The starting design was a nanobody (VHH) directed at bacterial RuvC, the endonuclease that resolves Holliday junctions.

Target sequence: MRVLGIDPGTLRTGYGLVEGSRDLVRPLDYGSIATSPRDQLSLRLQKIYDAVRELIAIHRPDWVALETPFLSRNFQSALKLGQSKGVALLAAVHGGIPIAEYTPAQVKSAVTGYGSADKAQIQEMVKRILGLAETPQPADVADALAIALCHIYCHLSREQMGLRP

Starting nanobody sequence: QVQLVESGGGLVQPGGSLRLSCAASGSIANFPGTGWYRQAPGEQRESVASMNLLGYTLYADSVKGRFTISRDNAKNTVALQMNSLKPEDTAVYYCHAEQFAGTSWIEYWGQGTQVTVSS

Modelled complex:
């Protein structure tokens, strides 16, 4: 199963493609979509949309995974996150790819076994699980990979629970 | 519904060792998170050691190199080997597990076992 994890942001959007099963996971691609703060927001959002569409066309993921609400964030941060997340969701819909969303606690639990893990713990564990030589940079990339890992674990667990014998 | 029952706590001298065990009433093989927490009197419960679905482990800095978490999926048990114990490790230790159930996320806690490190 191939999952594209997205960590939205208007200046930087992290992405991580992970392929695997319960026993073995590997990274296929990961990086950051950067935009210029000098560009109008509409052009920055277009760049994010276009980049996500291209990733979907190249890699043909089975799922796009994102984090769910930003309830604890300030209003302006929540608005900007919603805008970048919205274009990523739209790119997935236009690409015909199903979408899954997870809470921050679910992502942390799936990666570390500990739902209150801090950012450094997530980064270290992503590096270890995926066998990376270096911690992915910037931090949004590690978060995107973590979101993809979370979906792999949750989807595989859901399939086993939902199976008819 | 999974029930978790801890055992192996007790009184030990500084520098000693204890092995905690947690028996689950059902399969934990598919649980994304299993681990151990501890709580000293008047303090908040803190994670001590955790293990994800693939067996990757995470430890609190205060116990790193001294404690080892392990899991036996065939026996539905999680263990914590505690070496070089210090008075600061005195706490009630709780077994913890996390399960994804569809879109829901369920936590399970044991009742706790006391570990006391003193002369």
């Amino acid at each position: 199963m191939r999952v594209l994890g997205i960590d939205p942001g208007t200046l930087r959007t992290g992405y991580g493609l992970v392929e695997g099963s319960r026993d073995l996971v590997r990274p296929l691609d990961y990086g950051s979509i950067a935009t210029s703060p000098r560009d109008q927001l509409s052009l920055r959002l277009q760049k994010i949309y276009d980049a996500v569409r291209e990733l979907i066309a190249i890699h043909r993921p089975d799922w796009v995974a994102l984090e769910t609400p930003f309830l604890s964030r300030n209003f302006q941060s929540a608005l900007k996150l919603g805008q970048s997340k919205g274009v990523a969701l739209l790119a997935a819909v236009h690409g015909g790819i199903p979408i899954a969303e997870y809470t921050p606690a679910q992502v942390k639990s799936a990666v570390t076994g500990y739902g209150s893990a801090d950012k450094a713990q997530i980064q270290e564990m992503v590096k270890r699980i995926l066998g990376l030589a270096e911690t992915p940079q910037p931090a949004d990339v590690a978060d995107a990979l973590a979101i993809a890992l979370c979906h792999i674990y949750c989807h595989l667990s859901r399939e086993q629970m939902g199976l008819r014998p | 519904q999974v029930q978790l029952v801890e055992s192996g706590g007790g009184l030990v001298q500084p520098g000693g060792s204890l092995r905690l065990s947690c028996a689950a009433s059902g399969s934990i093989a598919n649980f994304p998170g299993t681990g151990w927490y501890r709580q000293a009197p008047g303090e908040q419960r803190e994670s001590v050691a955790s293990m994800n679905l693939l067996g990757y482990t995470l430890y609190a800095d205060s116990v790193k190199g001294r404690f080892t978490i392990s899991r036996d999926n065939a026996k539905n048990t999680v263990a914590l080997q505690m070496n070089s114990l210090k008075p600061e490790d005195t706490a009630v230790y709780y077994c913890h597990a996390e399960q994804f159930a569809g879109t829901s996320w369920i936590e399970y806690w044991g009742q706790g076992t006391q570990v006391t490190v003193s002369s």

All structures and binding effects described here were computed, and none was measured. Residues are numbered sequentially along each chain, without an antibody numbering scheme.

The nanobody sat across several target helices and the loop containing Gly113 and Tyr114. Its CDR1 reached target Ser157 and Gln160, while its framework residues Tyr37 and Ser47 rested against target Tyr114. CDR2 formed hydrogen bonds to target Val111, Thr112 and Arg128 and laid nonpolar side chains against Met125, Ile129 and Tyr153. CDR3 covered target Gln106, Ser109 and Cys154 and reached Arg158. This design was the first running best.

## Variant 1: Asn30Ser

Binder Asn30, in CDR1, hydrogen-bonded to target Gln160 and, through its backbone, to Ser157. The predicted consequence of Asn30Ser was preserved binding, and the substitution was not kept. Serine retained the backbone bond and leaned on Ser157 but lost Gln160, suggesting that the bond to Gln160 contributed little or was easily offset.

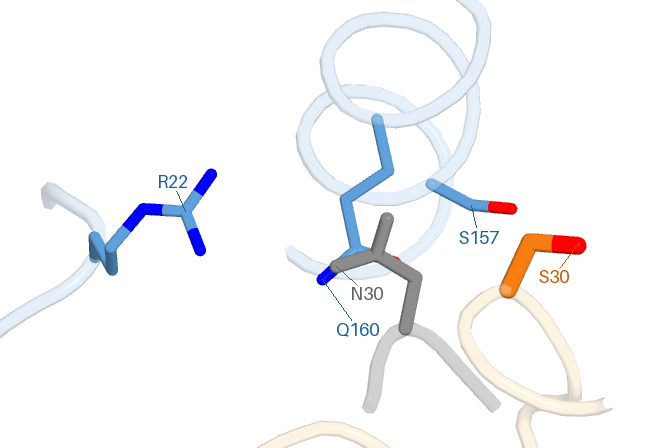
Asn30Ser near target Arg22, Ser157 and Gln160, with the old side chain gray, the new one orange and target residues blue. The close-ups each come from a single predicted structure, whose polar contacts are dashed; a bond that most other predictions lack is treated as absent in the text.

## Variant 2: Tyr56Arg

Binder Tyr56, in CDR2, lay against target Ile129. With Tyr56Arg, the binder ended up binding worse in the prediction, so tyrosine stayed. The complex could not be modelled reliably, leaving the new contacts unknown. A positive charge plausibly suited this nonpolar patch poorly, especially beside target Arg128.

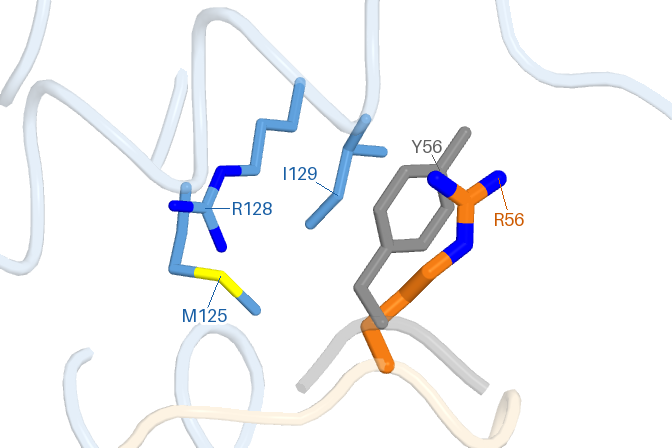
Tyr56Arg with target Met125, Arg128 and Ile129.

## Variant 3: Ser104Gly

Binder Ser104, in CDR3, only grazed target Gln106. Ser104Gly was a neutral change for predicted binding and was set aside. Glycine made a backbone hydrogen bond to Gln106, while binder Asn52 settled against target Val111 and Thr112, and binder Leu53 against target Arg22. These additions brought no clear benefit, and the serine side chain appeared dispensable.

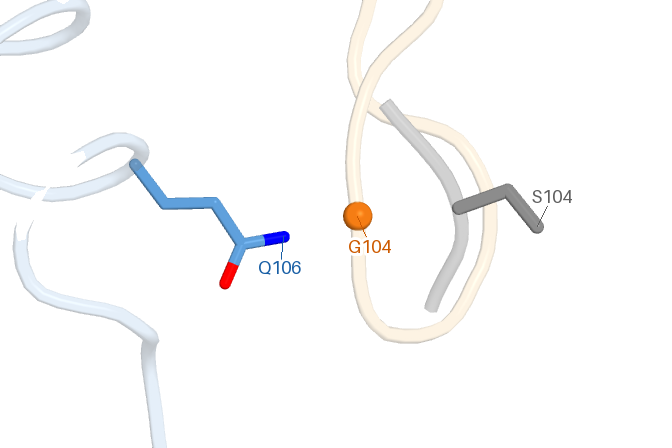
Ser104Gly beside target Gln106, with the old binder laid onto the new pose.

## Variant 4: Ser50Asp

Binder Ser50, in CDR2, hydrogen-bonded to the backbone of target Thr112 and sat against Gly113. The computed consequence of Ser50Asp was weakened binding, and the running best was unchanged. No dependable placement emerged. Serine can donate a hydrogen bond to a backbone carbonyl, whereas charged aspartate cannot, which may explain the loss.

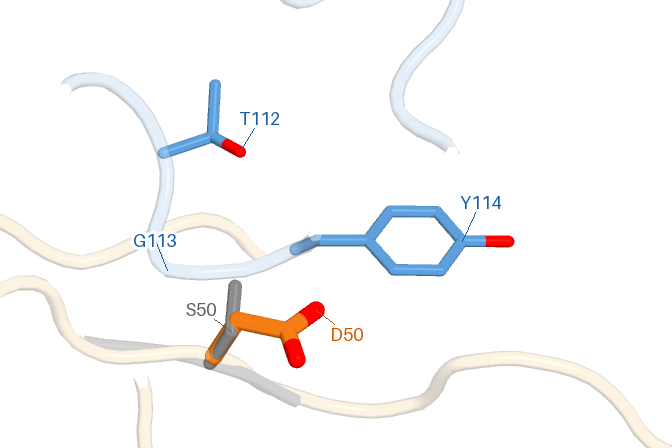
Ser50Asp with target Thr112, Gly113 and Tyr114.

## Variant 5: Ala101Arg + Trp105Phe

In CDR3, binder Ala101 had no persistent target contact, while Trp105 spread over target Ala105, Gln106, Ser109 and Gly115. With both substitutions, the binder was predicted to bind better, and this became the running best.

Arg101 also found no lasting partner, and Phe105 kept only target Ala105. Elsewhere, binder Asn30 moved against target Ser157, and binder Asn52 against target Val111 and Thr112. A smaller ring may have let the other loops sit closer, but neither substitution was tested alone.

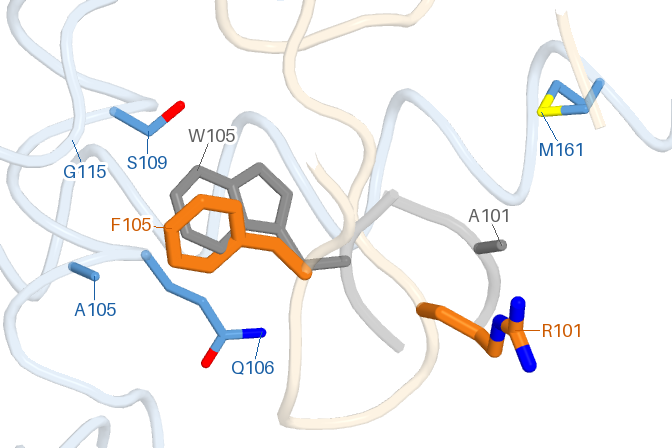
Ala101Arg + Trp105Phe with target Ala105, Gln106, Ser109, Gly115 and Met161.

## Variant 6: Thr103Ser

Binder Thr103, in CDR3, brushed target Thr103 and Gln106. Thr103Ser was computed to be neutral for binding and was not carried forward. Serine stayed just as peripheral, so the missing methyl group probably mattered little. Binder Phe105 gained target Ser109, while binder Asn30 lost its packing with target Ser157 and binder Gly102 its backbone bond to target Gln106.

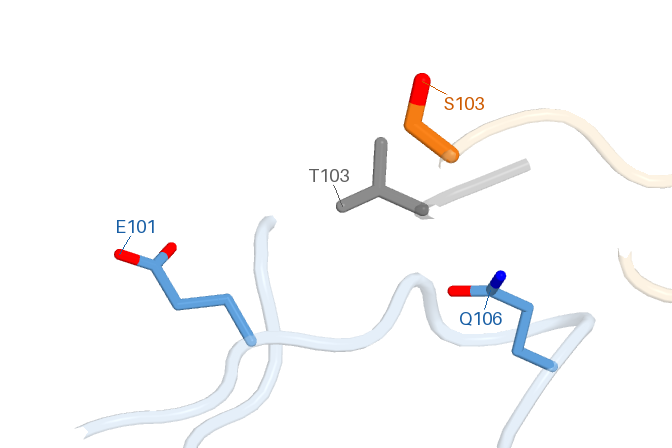
Thr103Ser with target Glu101 and Gln106.

## Variant 7: Phe100Tyr + Ser104Leu

Binder Phe100, in CDR3, contacted target Gln106 and Cys154, and in the running best the backbone of binder Ser104 bonded to Gln106. The pair weakened predicted binding and was dropped.

Tyr100 kept the ring contacts and added hydrogen bonds to the backbone of target Gln106 and Ala110. However, Leu104 did not engage the target, and binder Gly102 lost its bond to Gln106. The cost could have come from burying a hydroxyl or from disturbing the loop with leucine. Either way, the new hydrogen bonds were not enough.

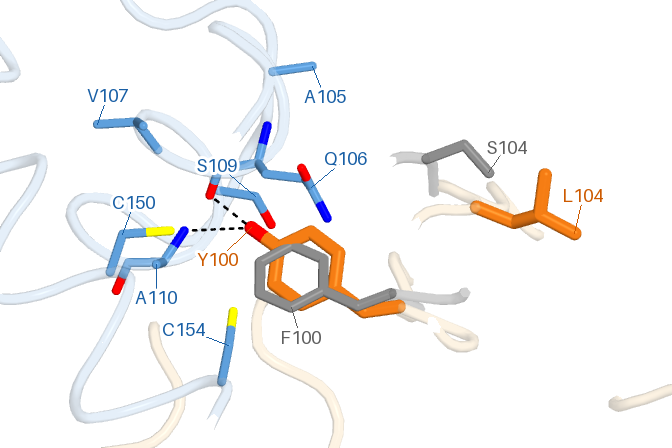
Phe100Tyr + Ser104Leu among target Ala105, Gln106, Val107, Ser109, Ala110, Cys150 and Cys154.

## Variant 8: Thr34Arg + Ser50Ile

Binder Thr34, in CDR1, lay at the fringe of target Gly113, and binder Ser50 held its bond to the Thr112 backbone. This variant ended up binding worse in the model and was not kept.

Arg34 remained marginal, and Ile50 touched target Gly113 and Tyr114 without the hydrogen bond. Binder Leu58 and Phe105 gained target Glu124 and Gly115, respectively, but binder Asn30 lost target Arg22 and its packing with Ser157, and binder Ser47 left target Tyr114. Losing the serine hydroxyl was a plausible cause, though arginine may have contributed.

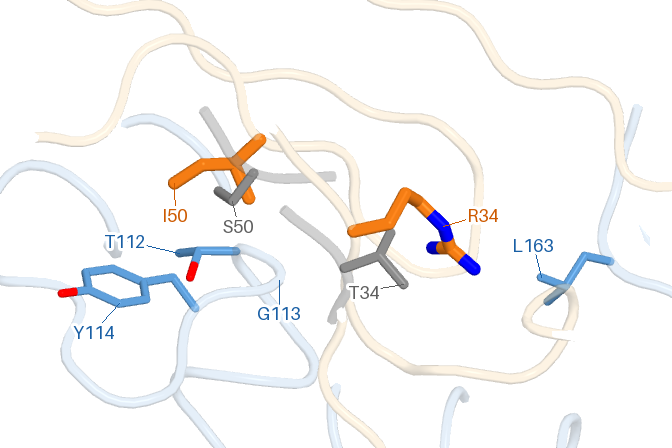
Thr34Arg + Ser50Ile with target Thr112, Gly113, Tyr114 and Leu163.

## Variant 9: Asn30Gln + Glu98Ser

Binder Asn30 hydrogen-bonded to target Arg22 and rested on Ser157. Binder Glu98, in CDR3, bonded to target Ser109 and the Gly115 backbone. Together the substitutions were a setback for predicted binding, and both were discarded.

Gln30 only skimmed target Ser157 and Met161, while Ser98 kept Ser109 but lost Gly115. Binder Phe105 gained target Ser109, but binder Asn52 slipped from target Thr112 and binder Gly102 from target Gln106. Both new side chains may have been the wrong length for the original bonds, although their effects could not be separated.

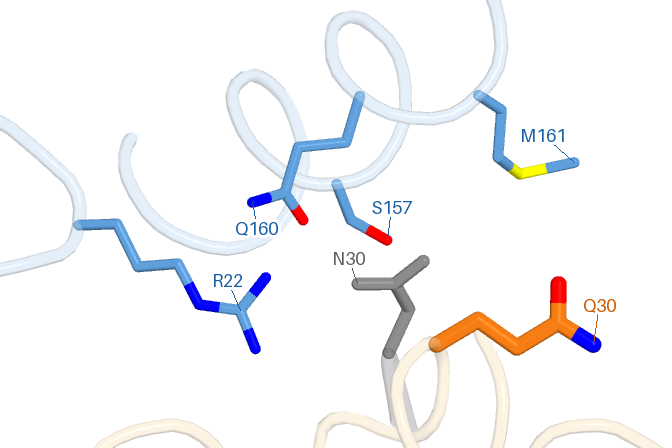
Asn30Gln with target Arg22, Ser157, Gln160 and Met161.

## Variant 10: Ser50Asp

Binder Ser50, still bonded to target Thr112 and touching Gly113, was again replaced by aspartate, now alongside Arg101 and Phe105. The predicted consequence was weaker binding, and serine was retained.

This time the model showed Asp50 against target Gly113 and Tyr114, without the Thr112 bond. Binder Leu58 gained target Tyr114, and binder Phe100 and Phe105 gained target Ser109. Binder Asn30 lost contacts with target Arg22 and Ser157, and binder Asn52 its packing with target Val111. As with isoleucine, extra contact apparently could not replace a small hydrogen-bond donor.

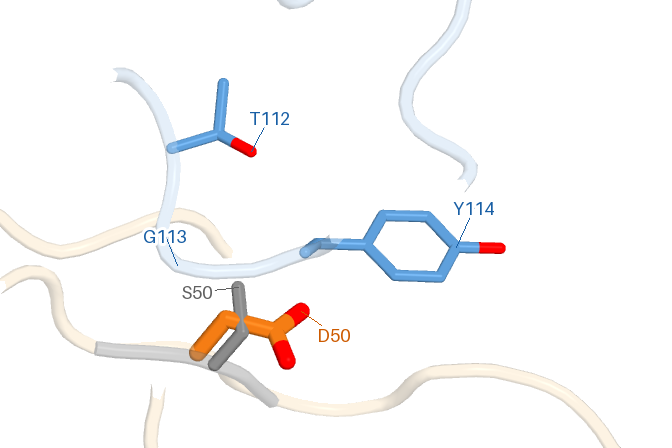
Ser50Asp beside target Thr112, Gly113 and Tyr114.

## Variant 11: Leu54Met

Binder Leu54, in CDR2, lay against target Arg22 and Tyr153. With Leu54Met, the binder was expected to bind better, and it became the running best. Methionine kept both partners and also reached target Asp23. Its longer, flexible side chain probably followed the target loop more closely, even though binder Asn52 lost target Thr112 and binder Gly102 lost its bond to target Gln106.

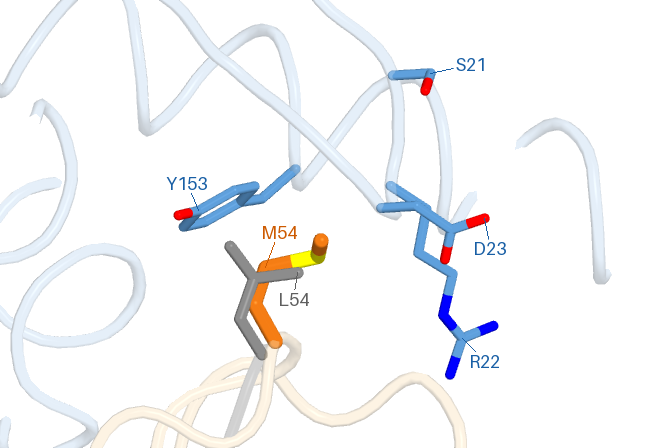
Leu54Met with target Ser21, Arg22, Asp23 and Tyr153.

## Variant 12: Tyr56Phe

Binder Tyr56 still rested on target Ile129. Tyr56Phe was a neutral change in the prediction, so tyrosine remained. Phenylalanine made the same contact. Taken with the arginine result, this suggested that the ring mattered and the hydroxyl did not.

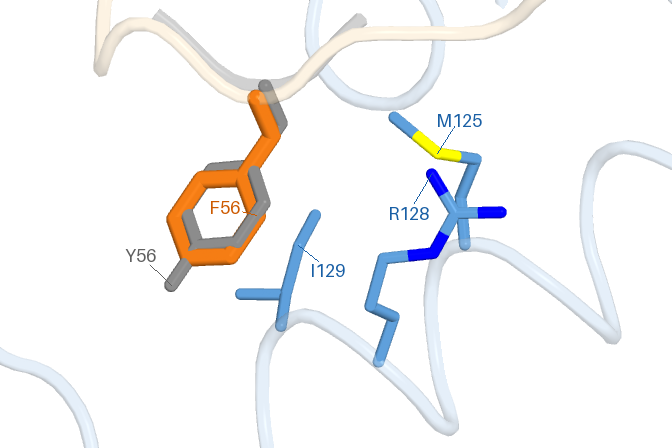
Tyr56Phe with target Met125, Arg128 and Ile129.

## Variant 13: Gly33Lys + Ser50Asp

Binder Gly33, in CDR1, lightly touched target Ser109 and Gly113, near the bond from binder Ser50 to target Thr112. The computed consequence of the pair was greatly weakened binding, and it was rejected. The binder could not be placed with any certainty. Aspartate had already been unfavorable alone, and a long, charged lysine may have added crowding against the same loop.

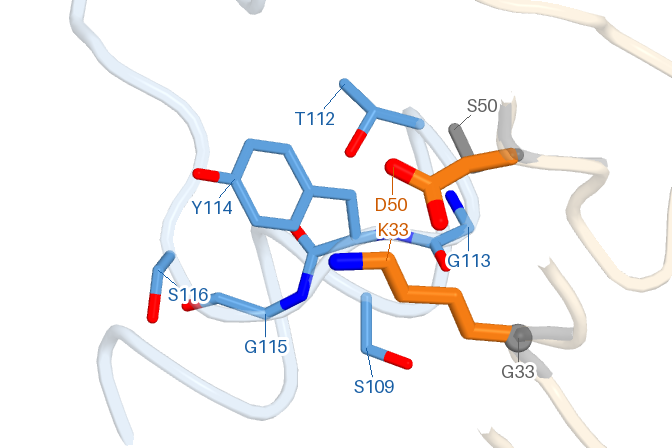
Gly33Lys + Ser50Asp laid onto the earlier design's pose, with target Ser109, Thr112, Gly113, Tyr114, Gly115 and Ser116.

## Variant 14: Gly33Ala + Phe100Val

Binder Gly33 had only slight contact with target Ser109 and Gly113, while binder Phe100 by then covered target Gln106, Ser109, Ala110 and Cys154. With these substitutions, the binder was predicted to bind far better and became the running best.

Ala33 sat firmly against Ser109 and Gly113, and Val100 contacted target Cys154, Ser157 and Arg158. Binder Phe105 traded target Ala105 for Cys154, binder Tyr56 gained target Arg128, and binder Glu98 lost target Tyr114 and Gly115. Alanine may have filled a small gap while valine let CDR3 resettle, but the gain could be assigned only to the pair.

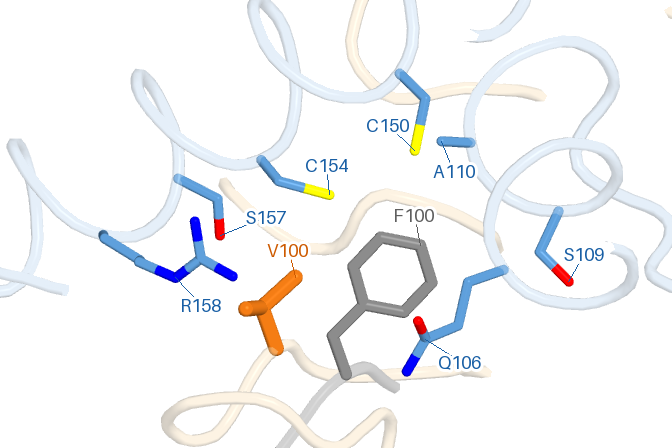
Phe100Val with target Gln106, Ser109, Ala110, Cys150, Cys154, Ser157 and Arg158.

## Variant 15: Pro32Ile

Binder Pro32, in CDR1, made only glancing contact with target Ser109, Ala110, Gly113 and Ser157. Pro32Ile was an improvement for predicted binding and was kept.

Isoleucine nestled against target Ala110, Tyr153 and Cys154, probably filling nonpolar space that proline could not reach. Binder Asn30 and Arg101 gained target Met161, while binder Leu53 gained target Ser157 as binder Val100 left it.

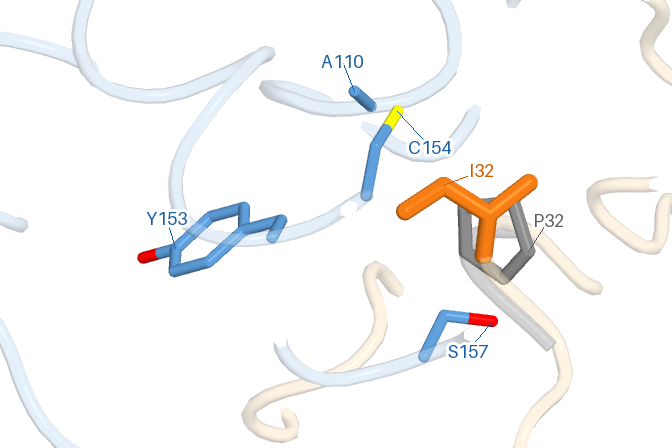
Pro32Ile with target Ala110, Tyr153, Cys154 and Ser157.

## The overall best

The best design carried Pro32Ile + Gly33Ala + Leu54Met + Phe100Val + Ala101Arg + Trp105Phe. It was predicted to bind far better than the start, with a confidently modelled interface.

Final sequence: QVQLVESGGGLVQPGGSLRLSCAASGSIANFIATGWYRQAPGEQRESVASMNLMGYTLYADSVKGRFTISRDNAKNTVALQMNSLKPEDTAVYYCHAEQVRGTSFIEYWGQGTQVTVSS

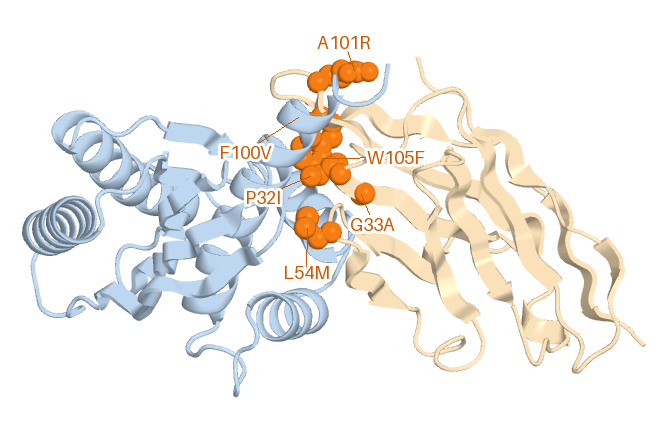
The whole final complex, with the target pale blue, the binder pale orange and side chains that differ from the start as orange spheres.

## What the predictions favored

The predictions favored nonpolar side chains of fitting size around target Ala110, Tyr153 and Cys154. The best design had isoleucine at binder position 32, valine at 100 and phenylalanine at 105, with alanine at 33 facing target Ser109 and Gly113. Of these, only isoleucine was tested alone. Methionine was preferred at binder 54, beside target Tyr153, and either aromatic ring served at 56, over target Ile129.

The main polar preference was a small hydrogen-bond donor, serine, at binder 50, facing the target Thr112 backbone. Binder Asn52, Thr57 and Glu98 also retained their bonds to target Val111, Arg128 and Ser109, respectively. Binder positions 30, 103 and 104 tolerated smaller residues.

The predictions argued most clearly against aspartate at binder 50 and arginine at 56. Lysine at 33, arginine at 34, isoleucine at 50, tyrosine at 100, leucine at 104, glutamine at 30 and serine at 98 appeared only in unfavorable pairs, so they warranted caution without being individually to blame.